# Reading the Surface of RecX with a Helical Minibinder

The target was RecX from Bacteroidota, a protein known as a regulator of the recombinase RecA.

Target sequence: MKLANWGVEPEKAQTILEHLEDENFLSEKRFAKMYTTSKVNQNKWGKVRIELELMKRNIPEKYISEAINEIDEEKYLKNFNVLVSFKSKESLDLNPLIRKQKIIAFLISKGYEEDYIQQNFHI

Starting binder, 66 residues: MNLSIMQMDAALIQFREYASENPNLPKEVIEEVRSIVEEIAEKLGDRADDDMKDDIQAIHELLDAQ

Predicted starting complex, target first:
């Protein structure tokens, strides 16, 4: 089996390192966008948690705001609904009021805004 | 290799996405990525926050699943 034909070249791993070592490639602005996209896609985080984590990394507020405003709102809602469904199934044996409270607490811990939860949480 | 904390954070994010997008990597590539991530984890040491630690763990799990 040829390494070069697996759909992803070994050089891509090395290319990642080379780009990161080039100081002109990585900026706080690019980092904010990359971080935000990754956490939405990989962790299904809400905007509040992404904003807090970028603040911990000393990213200027203007770049944080730009990255947050660029989030795909359809993807964001899809992630939200996936998390509601997942947590709802995990809690099926609970009293319905307690289950709702646990789902809300879970969504807050993922970083979803309380007003967004109120507007979009339907059970 | 002389990476800043932000560069190491970015590397973990990119390698996690790389491993997630490529479920059938050659064994040599898997070991290369694992070695790089382990070196980053060592250099970060106690400076790695929980999010960075979660990224490191996610990469290992993605590579181990292949």
């Amino acid at each position: 089996m040829k390494l070069a034909n697996w759909g992803v070249e070994p050089e891509k791993a090395q290319t990642i390192l080379e780009h990161l070592e080039d100081e002109n490639f990585l900026s706080e602005k690019r980092f904010a966008k990359m971080y935000t996209t990754s956490k939405v896609n990989q962790n299904k985080w809400g905007k509040v948690r992404i904003e807090l984590e970028l603040m911990k990394r000393n990213i200027p507020e203007k770049y944080i705001s730009e990255a947050i405003n660029e989030i795909d709102e359809e993807k964001y809602l899809k992630n939200f609904n996936v998390l509601v469904s997942f947590k709802s199934k995990e809690s099926l044996d609970l009293n319905p009021l307690i289950r709702k409270q646990k789902i809300i607490a879970f969504l807050i811990s993922k970083g979803y805004e309380e007003d967004y939860i109120q507007q979009n949480f339907h059970i | 290799m002389n990476l800043s904390i932000m560069q190491m954070d970015a590397a973990l994010i990119q390698f996690r996405e790389y491993a997630s997008e490529n479920p059938n990597l050659p064994k040599e590539v898997i070991e290369e990525v694992r070695s790089i991530v382990e070196e980053i984890a060592e250099k970060l040491g106690d400076r790695a926050d929980d999010d960075m630690k979660d990224d490191i763990q996610a990469i290992h799990e993605l590579l181990d699943a292949q």

The site was mostly helical. Target Ile16, Leu17, Leu20, Leu26, Phe31, Met34 and Tyr35 offered a nonpolar surface to the binder's first helix, while target Lys39 and Arg57 met binder aspartates in and just before the third. All structures and changes in binding came from computation, not experiment. Each variant was built on and compared with the template, the best design up to that point.

## 1. Met1→Tyr, Leu3→Met

These two swaps near the binder's N-terminus were predicted to weaken binding. Met1 had rested on target Leu17, and Leu3 on target Glu21. The variant could not be placed reliably, so the cause remained unclear.

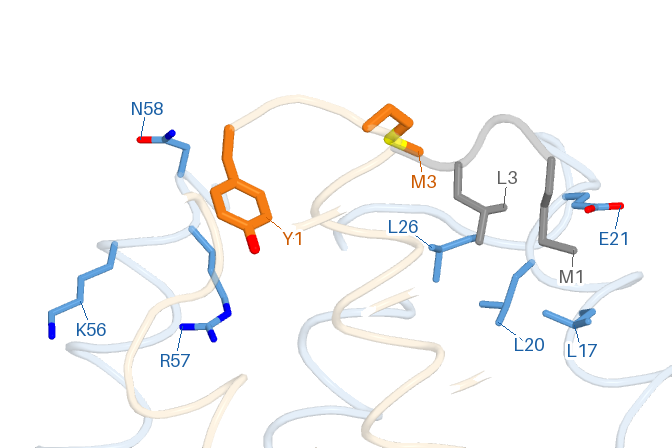
Met1→Tyr and Leu3→Met overlaid on the template's pose near target Leu17, Leu20 and Glu21, with old side chains gray, new ones orange and target residues blue. Each close-up shows one of several predicted models, with close polar atoms joined by dashes; a bond that most other predictions lack is treated as absent in the text.

## 2. Met6→Glu, Glu28→Gln

This pair was computed to be strongly unfavorable, and no dependable pose emerged. Binder Met6 had lain against target Leu26, Glu28 and Phe31, whereas the binder's own Glu28 had no stable contact. Placing a carboxylate beside nonpolar groups and another acid was the likelier problem.

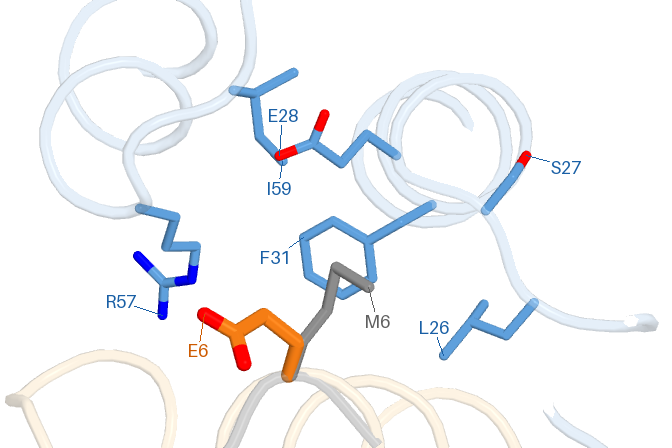
Met6→Glu overlaid on the template's pose near target Leu26, Glu28 and Phe31.

## 3. Gln14→Glu, Tyr18→Leu

Together these swaps were predicted to strengthen binding, and the variant became the template. Binder Glu14 kept the glutamine's packing against target Ile16 and Met34, while Leu18 met target Lys12 in place of the tyrosine's partner, Ile16. The smaller side chain may have fitted more easily, but neither swap was tried alone.

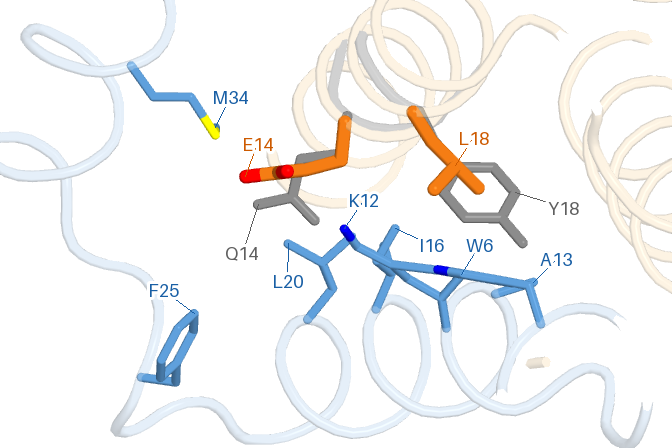
Gln14→Glu and Tyr18→Leu with target Lys12, Ile16 and Met34.

## 4. Asp9→Glu, Glu38→Lys

The computed effect was favorable, and both swaps were kept. Like the aspartate, binder Glu9 touched target Phe31 and formed a salt bridge with Arg57, but it also packed against target Tyr35 and Arg57. Its extra methylene plausibly added buried surface while preserving the charge pair. Binder position 38 made no lasting contact, although its charge reversal could have contributed.

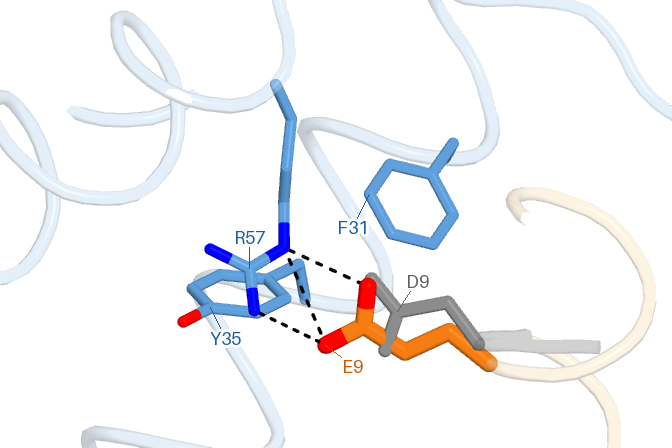
Asp9→Glu with target Phe31, Tyr35 and Arg57.

## 5. Glu9→Gln, Ala10→Met

Binding was predicted to weaken sharply. Binder Gln9 reduced the salt bridge with target Arg57 to a hydrogen bond and left Tyr35. Met10 reached target Arg30 but lost the alanine's contact with Leu26, and binder Gln7 lost its hydrogen bond to the target Leu20 backbone. Lost charge and crowding under the helix may both have mattered.

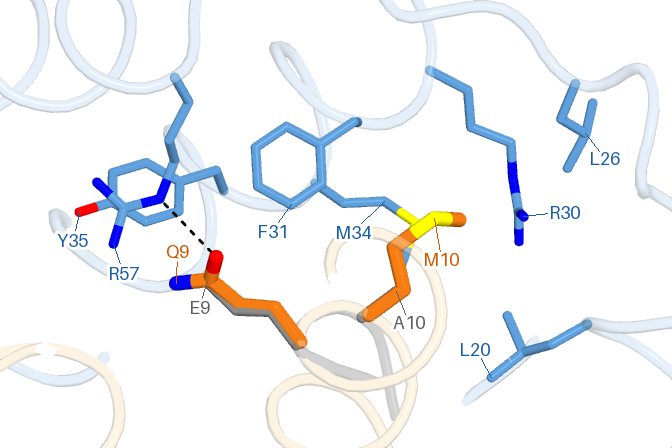
Glu9→Gln and Ala10→Met with target Leu26, Arg30, Phe31, Tyr35 and Arg57.

## 6. Ala11→Leu, Ile13→Arg, Asp51→Val

The three swaps were computed to be highly unfavorable and left the pose uncertain. Binder Ala11 had only grazed the target, but Ile13 had sat on target Phe31, Met34 and Tyr35, a poor setting for a charge. Valine also removed Asp51's salt bridges to target Lys39 and Arg57. The effects could not be separated.

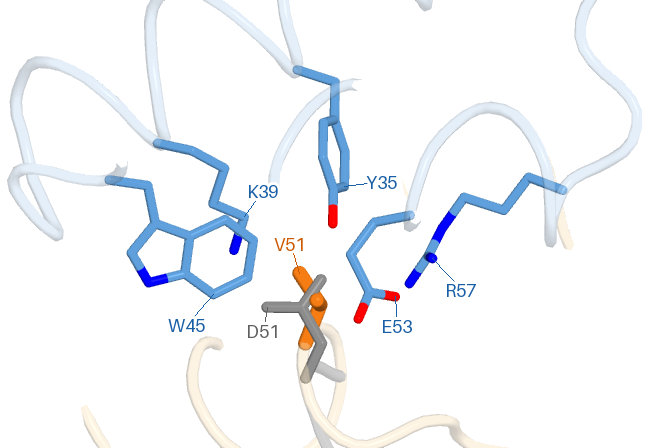
Asp51→Val overlaid on the template's pose near target Tyr35, Lys39, Trp45 and Arg57.

## 7. Phe15→Gln, Leu18→Pro, Asp51→Trp

This combination was predicted to weaken binding greatly, with no trustworthy pose. Glutamine replaced a binder ring that had covered target Ala13, Ile16 and Leu17. Proline risked distorting the first helix, and tryptophan brought bulk beside target Lys39 and Trp45. Any of these could have been responsible.

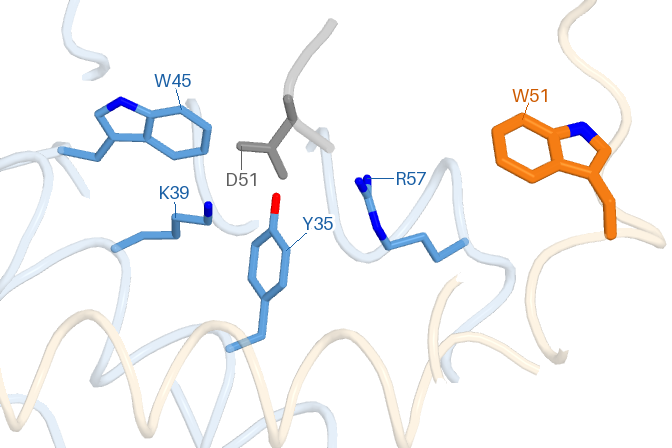
Asp51→Trp overlaid on the template's pose near target Tyr35, Lys39, Trp45 and Arg57.

## 8. Met6→Arg, Phe15→Ile, Glu21→Thr

Predicted binding weakened. Binder Arg6 gained a salt bridge to target Glu28 and a hydrogen bond to the Arg57 backbone, but gave up Leu26. Ile15 lost the phenylalanine's packing on target Ala13, Ile16 and Leu17, and Thr21 lost a salt bridge to target Lys2. The new polar contacts apparently could not repay these losses.

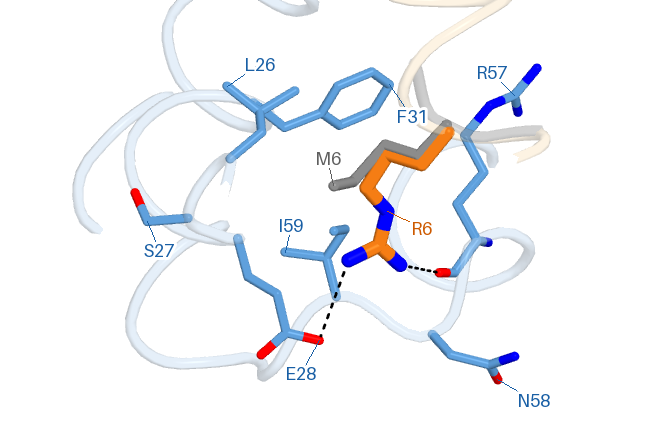
Met6→Arg with target Leu26, Glu28, Phe31 and Arg57.

## 9. Ile13→Thr, Asp49→Trp

These swaps were computed to be very unfavorable, and the binder's placement became doubtful. Threonine offered less nonpolar surface to target Phe31, Met34 and Tyr35. Tryptophan removed binder Asp49's salt bridge to target Arg57, along with a possible repulsion from Glu53. Either lost attraction could have been costly.

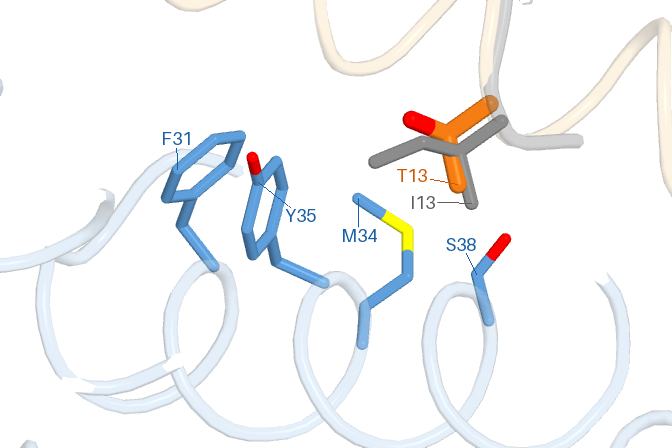
Ile13→Thr with target Phe31, Met34, Tyr35 and Ser38.

## 10. Glu9→Asp, Glu28→Val

A large loss of binding was predicted. Binder Asp9 retained the salt bridge with target Arg57 but no longer packed against it or Tyr35, suggesting that length mattered as well as charge. In the second helix, Val28 touched target Trp6 instead of Pro10, and binder Glu32 lost a hydrogen bond to the target Gln14 backbone.

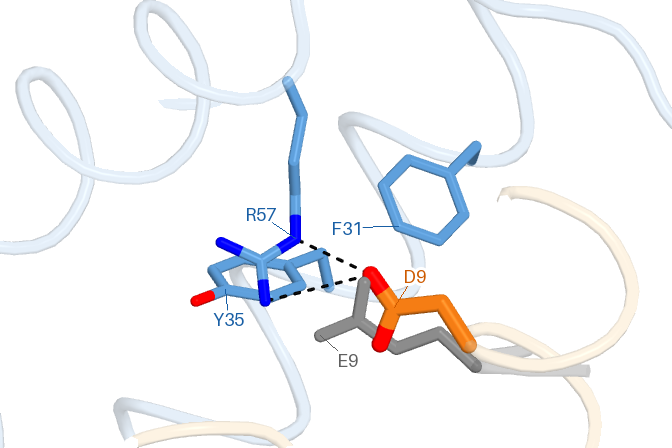
Glu9→Asp with target Phe31, Tyr35 and Arg57.

## 11. Glu14→Val, Asp51→Ala, Asp64→Glu

This set was computed to be favorable and became the new template. Binder Val14 packed against target Trp6 and Ile16, replacing an acid that had lain among nonpolar Leu3, Ile16 and Met34. Ala51 surrendered a hydrogen bond to target Tyr35 and salt bridges to Lys39 and Arg57, but escaped the like charge of Glu53. Those bonds were thus dispensable in this combination, perhaps because burying charges is costly. Binder position 64 stayed off the interface.

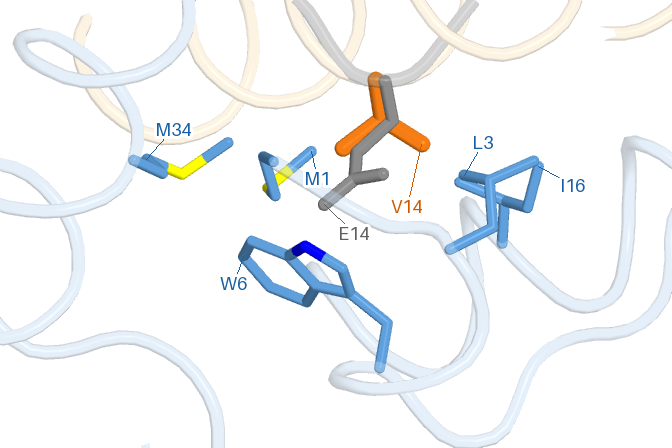
Glu14→Val with target Leu3, Trp6, Ile16 and Met34.

## 12. Val14→Thr, Met52→Ser

The pair was predicted to weaken binding markedly. Binder Thr14 kept target Ile16 but exchanged Trp6 for Leu3. Threonine resembles valine in shape, so its hydroxyl may have suited this nonpolar patch poorly. Met52 had only brushed target Arg57 and Ser52 made no stable contact, though serine could have destabilized the binder's third helix.

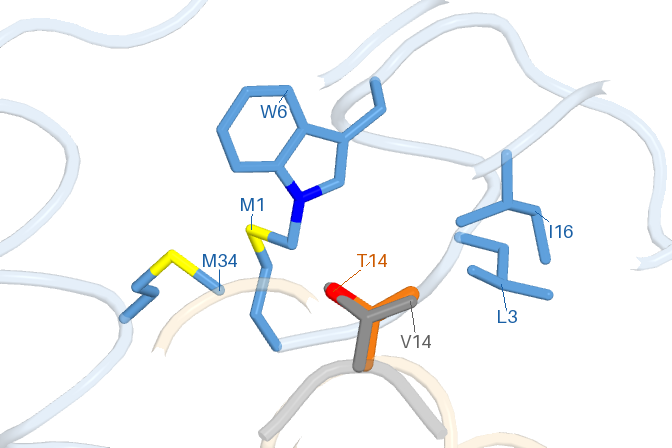
Val14→Thr with target Leu3, Trp6 and Ile16.

## 13. Val14→Ile, Met52→Asp

The computed result was unfavorable. Binder Ile14 reached target Leu20 and Met34 but left Trp6, while Asp52 added a salt bridge to target Arg57. As in the preceding variant, binder Glu9 lost target Tyr35. The added contacts may have come at the price of a poorer overall fit.

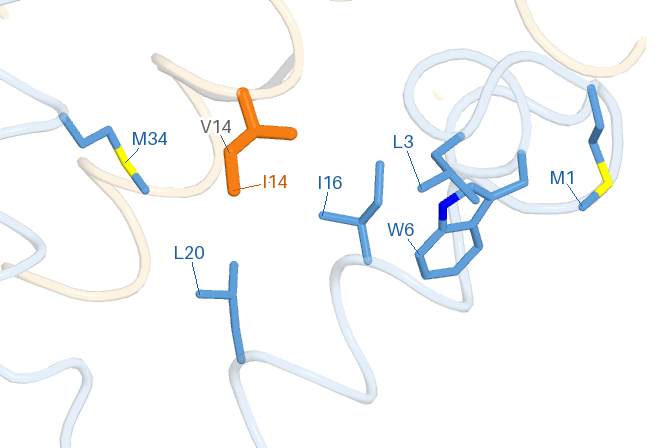
Val14→Ile with target Trp6, Ile16, Leu20 and Met34.

## 14. Ala10→Val, Val29→Ala

These swaps were predicted to weaken binding. Binder Val10 added target Leu20 to the alanine's partners, Leu26, Phe31 and Met34, while binder Met6 lost target Glu28. Position 29 still touched target Glu11. As with methionine, extra bulk at position 10 may have hindered close seating, though the contacts gave no clear explanation.

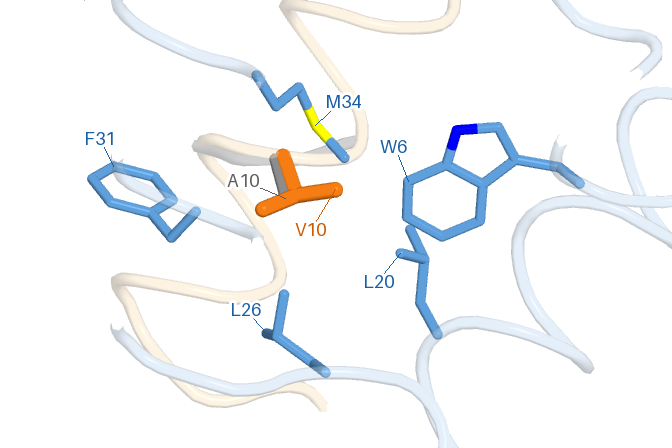
Ala10→Val with target Leu20, Leu26, Phe31 and Met34.

## 15. Glu9→Asp, Glu32→Ser

This variant was computed to be unfavorable. Binder Asp9 again kept its salt bridge but lost packing against target Tyr35 and Arg57. Ser32 scarcely reached target Ala13 and Gln14, whose backbone had hydrogen-bonded to the glutamate. Both side chains were probably too short.

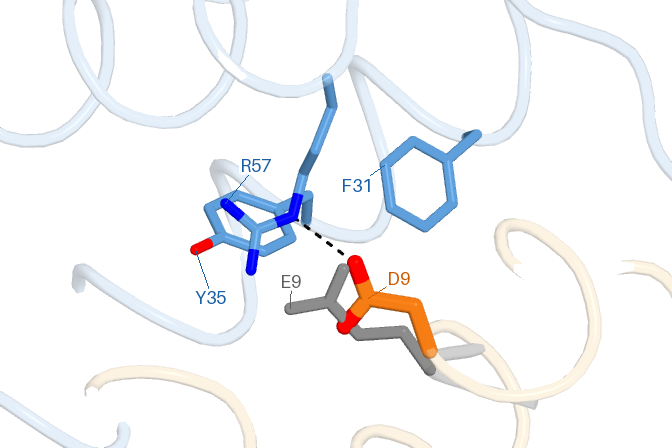
Glu9→Asp with target Phe31, Tyr35 and Arg57.

## 16. Ala11→Leu, Ile36→Met, Asp55→Ser

Weaker binding was predicted. Binder Leu11 turned glancing contacts into packing against target Ile16, Leu17 and Leu20, and Met36 added target Gln14 to Ala13 and Leu17. However, binder Phe15 lost target Leu17, possibly through crowding, and Ser55 replaced a salt bridge to target Lys39 with a hydrogen bond.

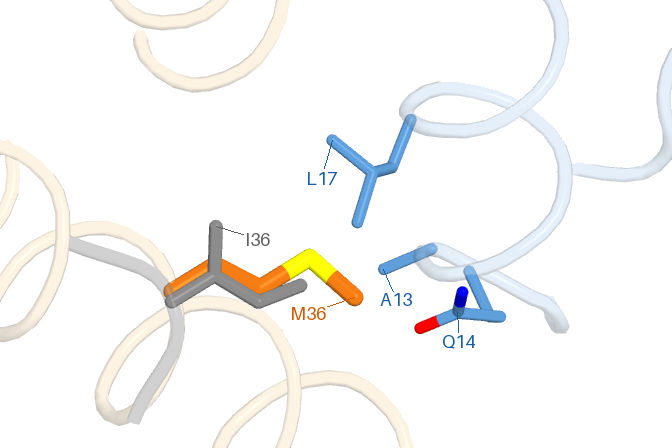
Ile36→Met with target Ala13, Gln14 and Leu17.

## What the target asked of a binder

Variant 11 was the best design, with a confidently modelled interface and much stronger predicted binding than the start. It carried Asp9→Glu, Gln14→Val, Tyr18→Leu, Glu38→Lys, Asp51→Ala and Asp64→Glu.

Final binder: MNLSIMQMEAALIVFRELASENPNLPKEVIEEVRSIVKEIAEKLGDRADDAMKDDIQAIHELLEAQ

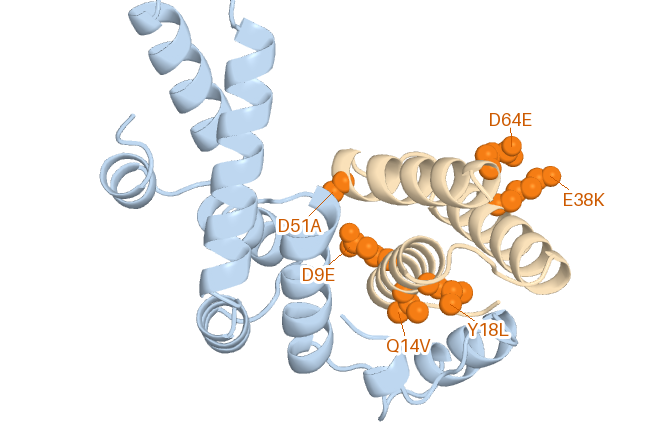
The final complex, with the target pale blue, the binder pale orange and side chains differing from the start as orange spheres.

Because swaps came in groups, preferences at single positions remained inferences. The predictions favored a nonpolar face on the binder's first helix: Met6 and a small Ala10 against target Leu26 and Phe31, Ile13 against Met34 and Tyr35, a compact Val14 against Trp6 and Ile16, and an aromatic Phe15 over Ala13, Ile16 and Leu17.

Around that face, they favored acids with enough reach: binder Glu9 for target Arg57 and Tyr35, and Glu32 for the backbone at target Ala13 and Gln14. Binder Asp49 and Asp55 paired with target Arg57 and Lys39, respectively, while alanine sufficed at position 51.

The predictions argued against polar replacements on the nonpolar face, added bulk at binder positions 10 and 11, and shortening or neutralizing Glu9. Extra contacts did not ensure stronger predicted binding when existing ones were lost.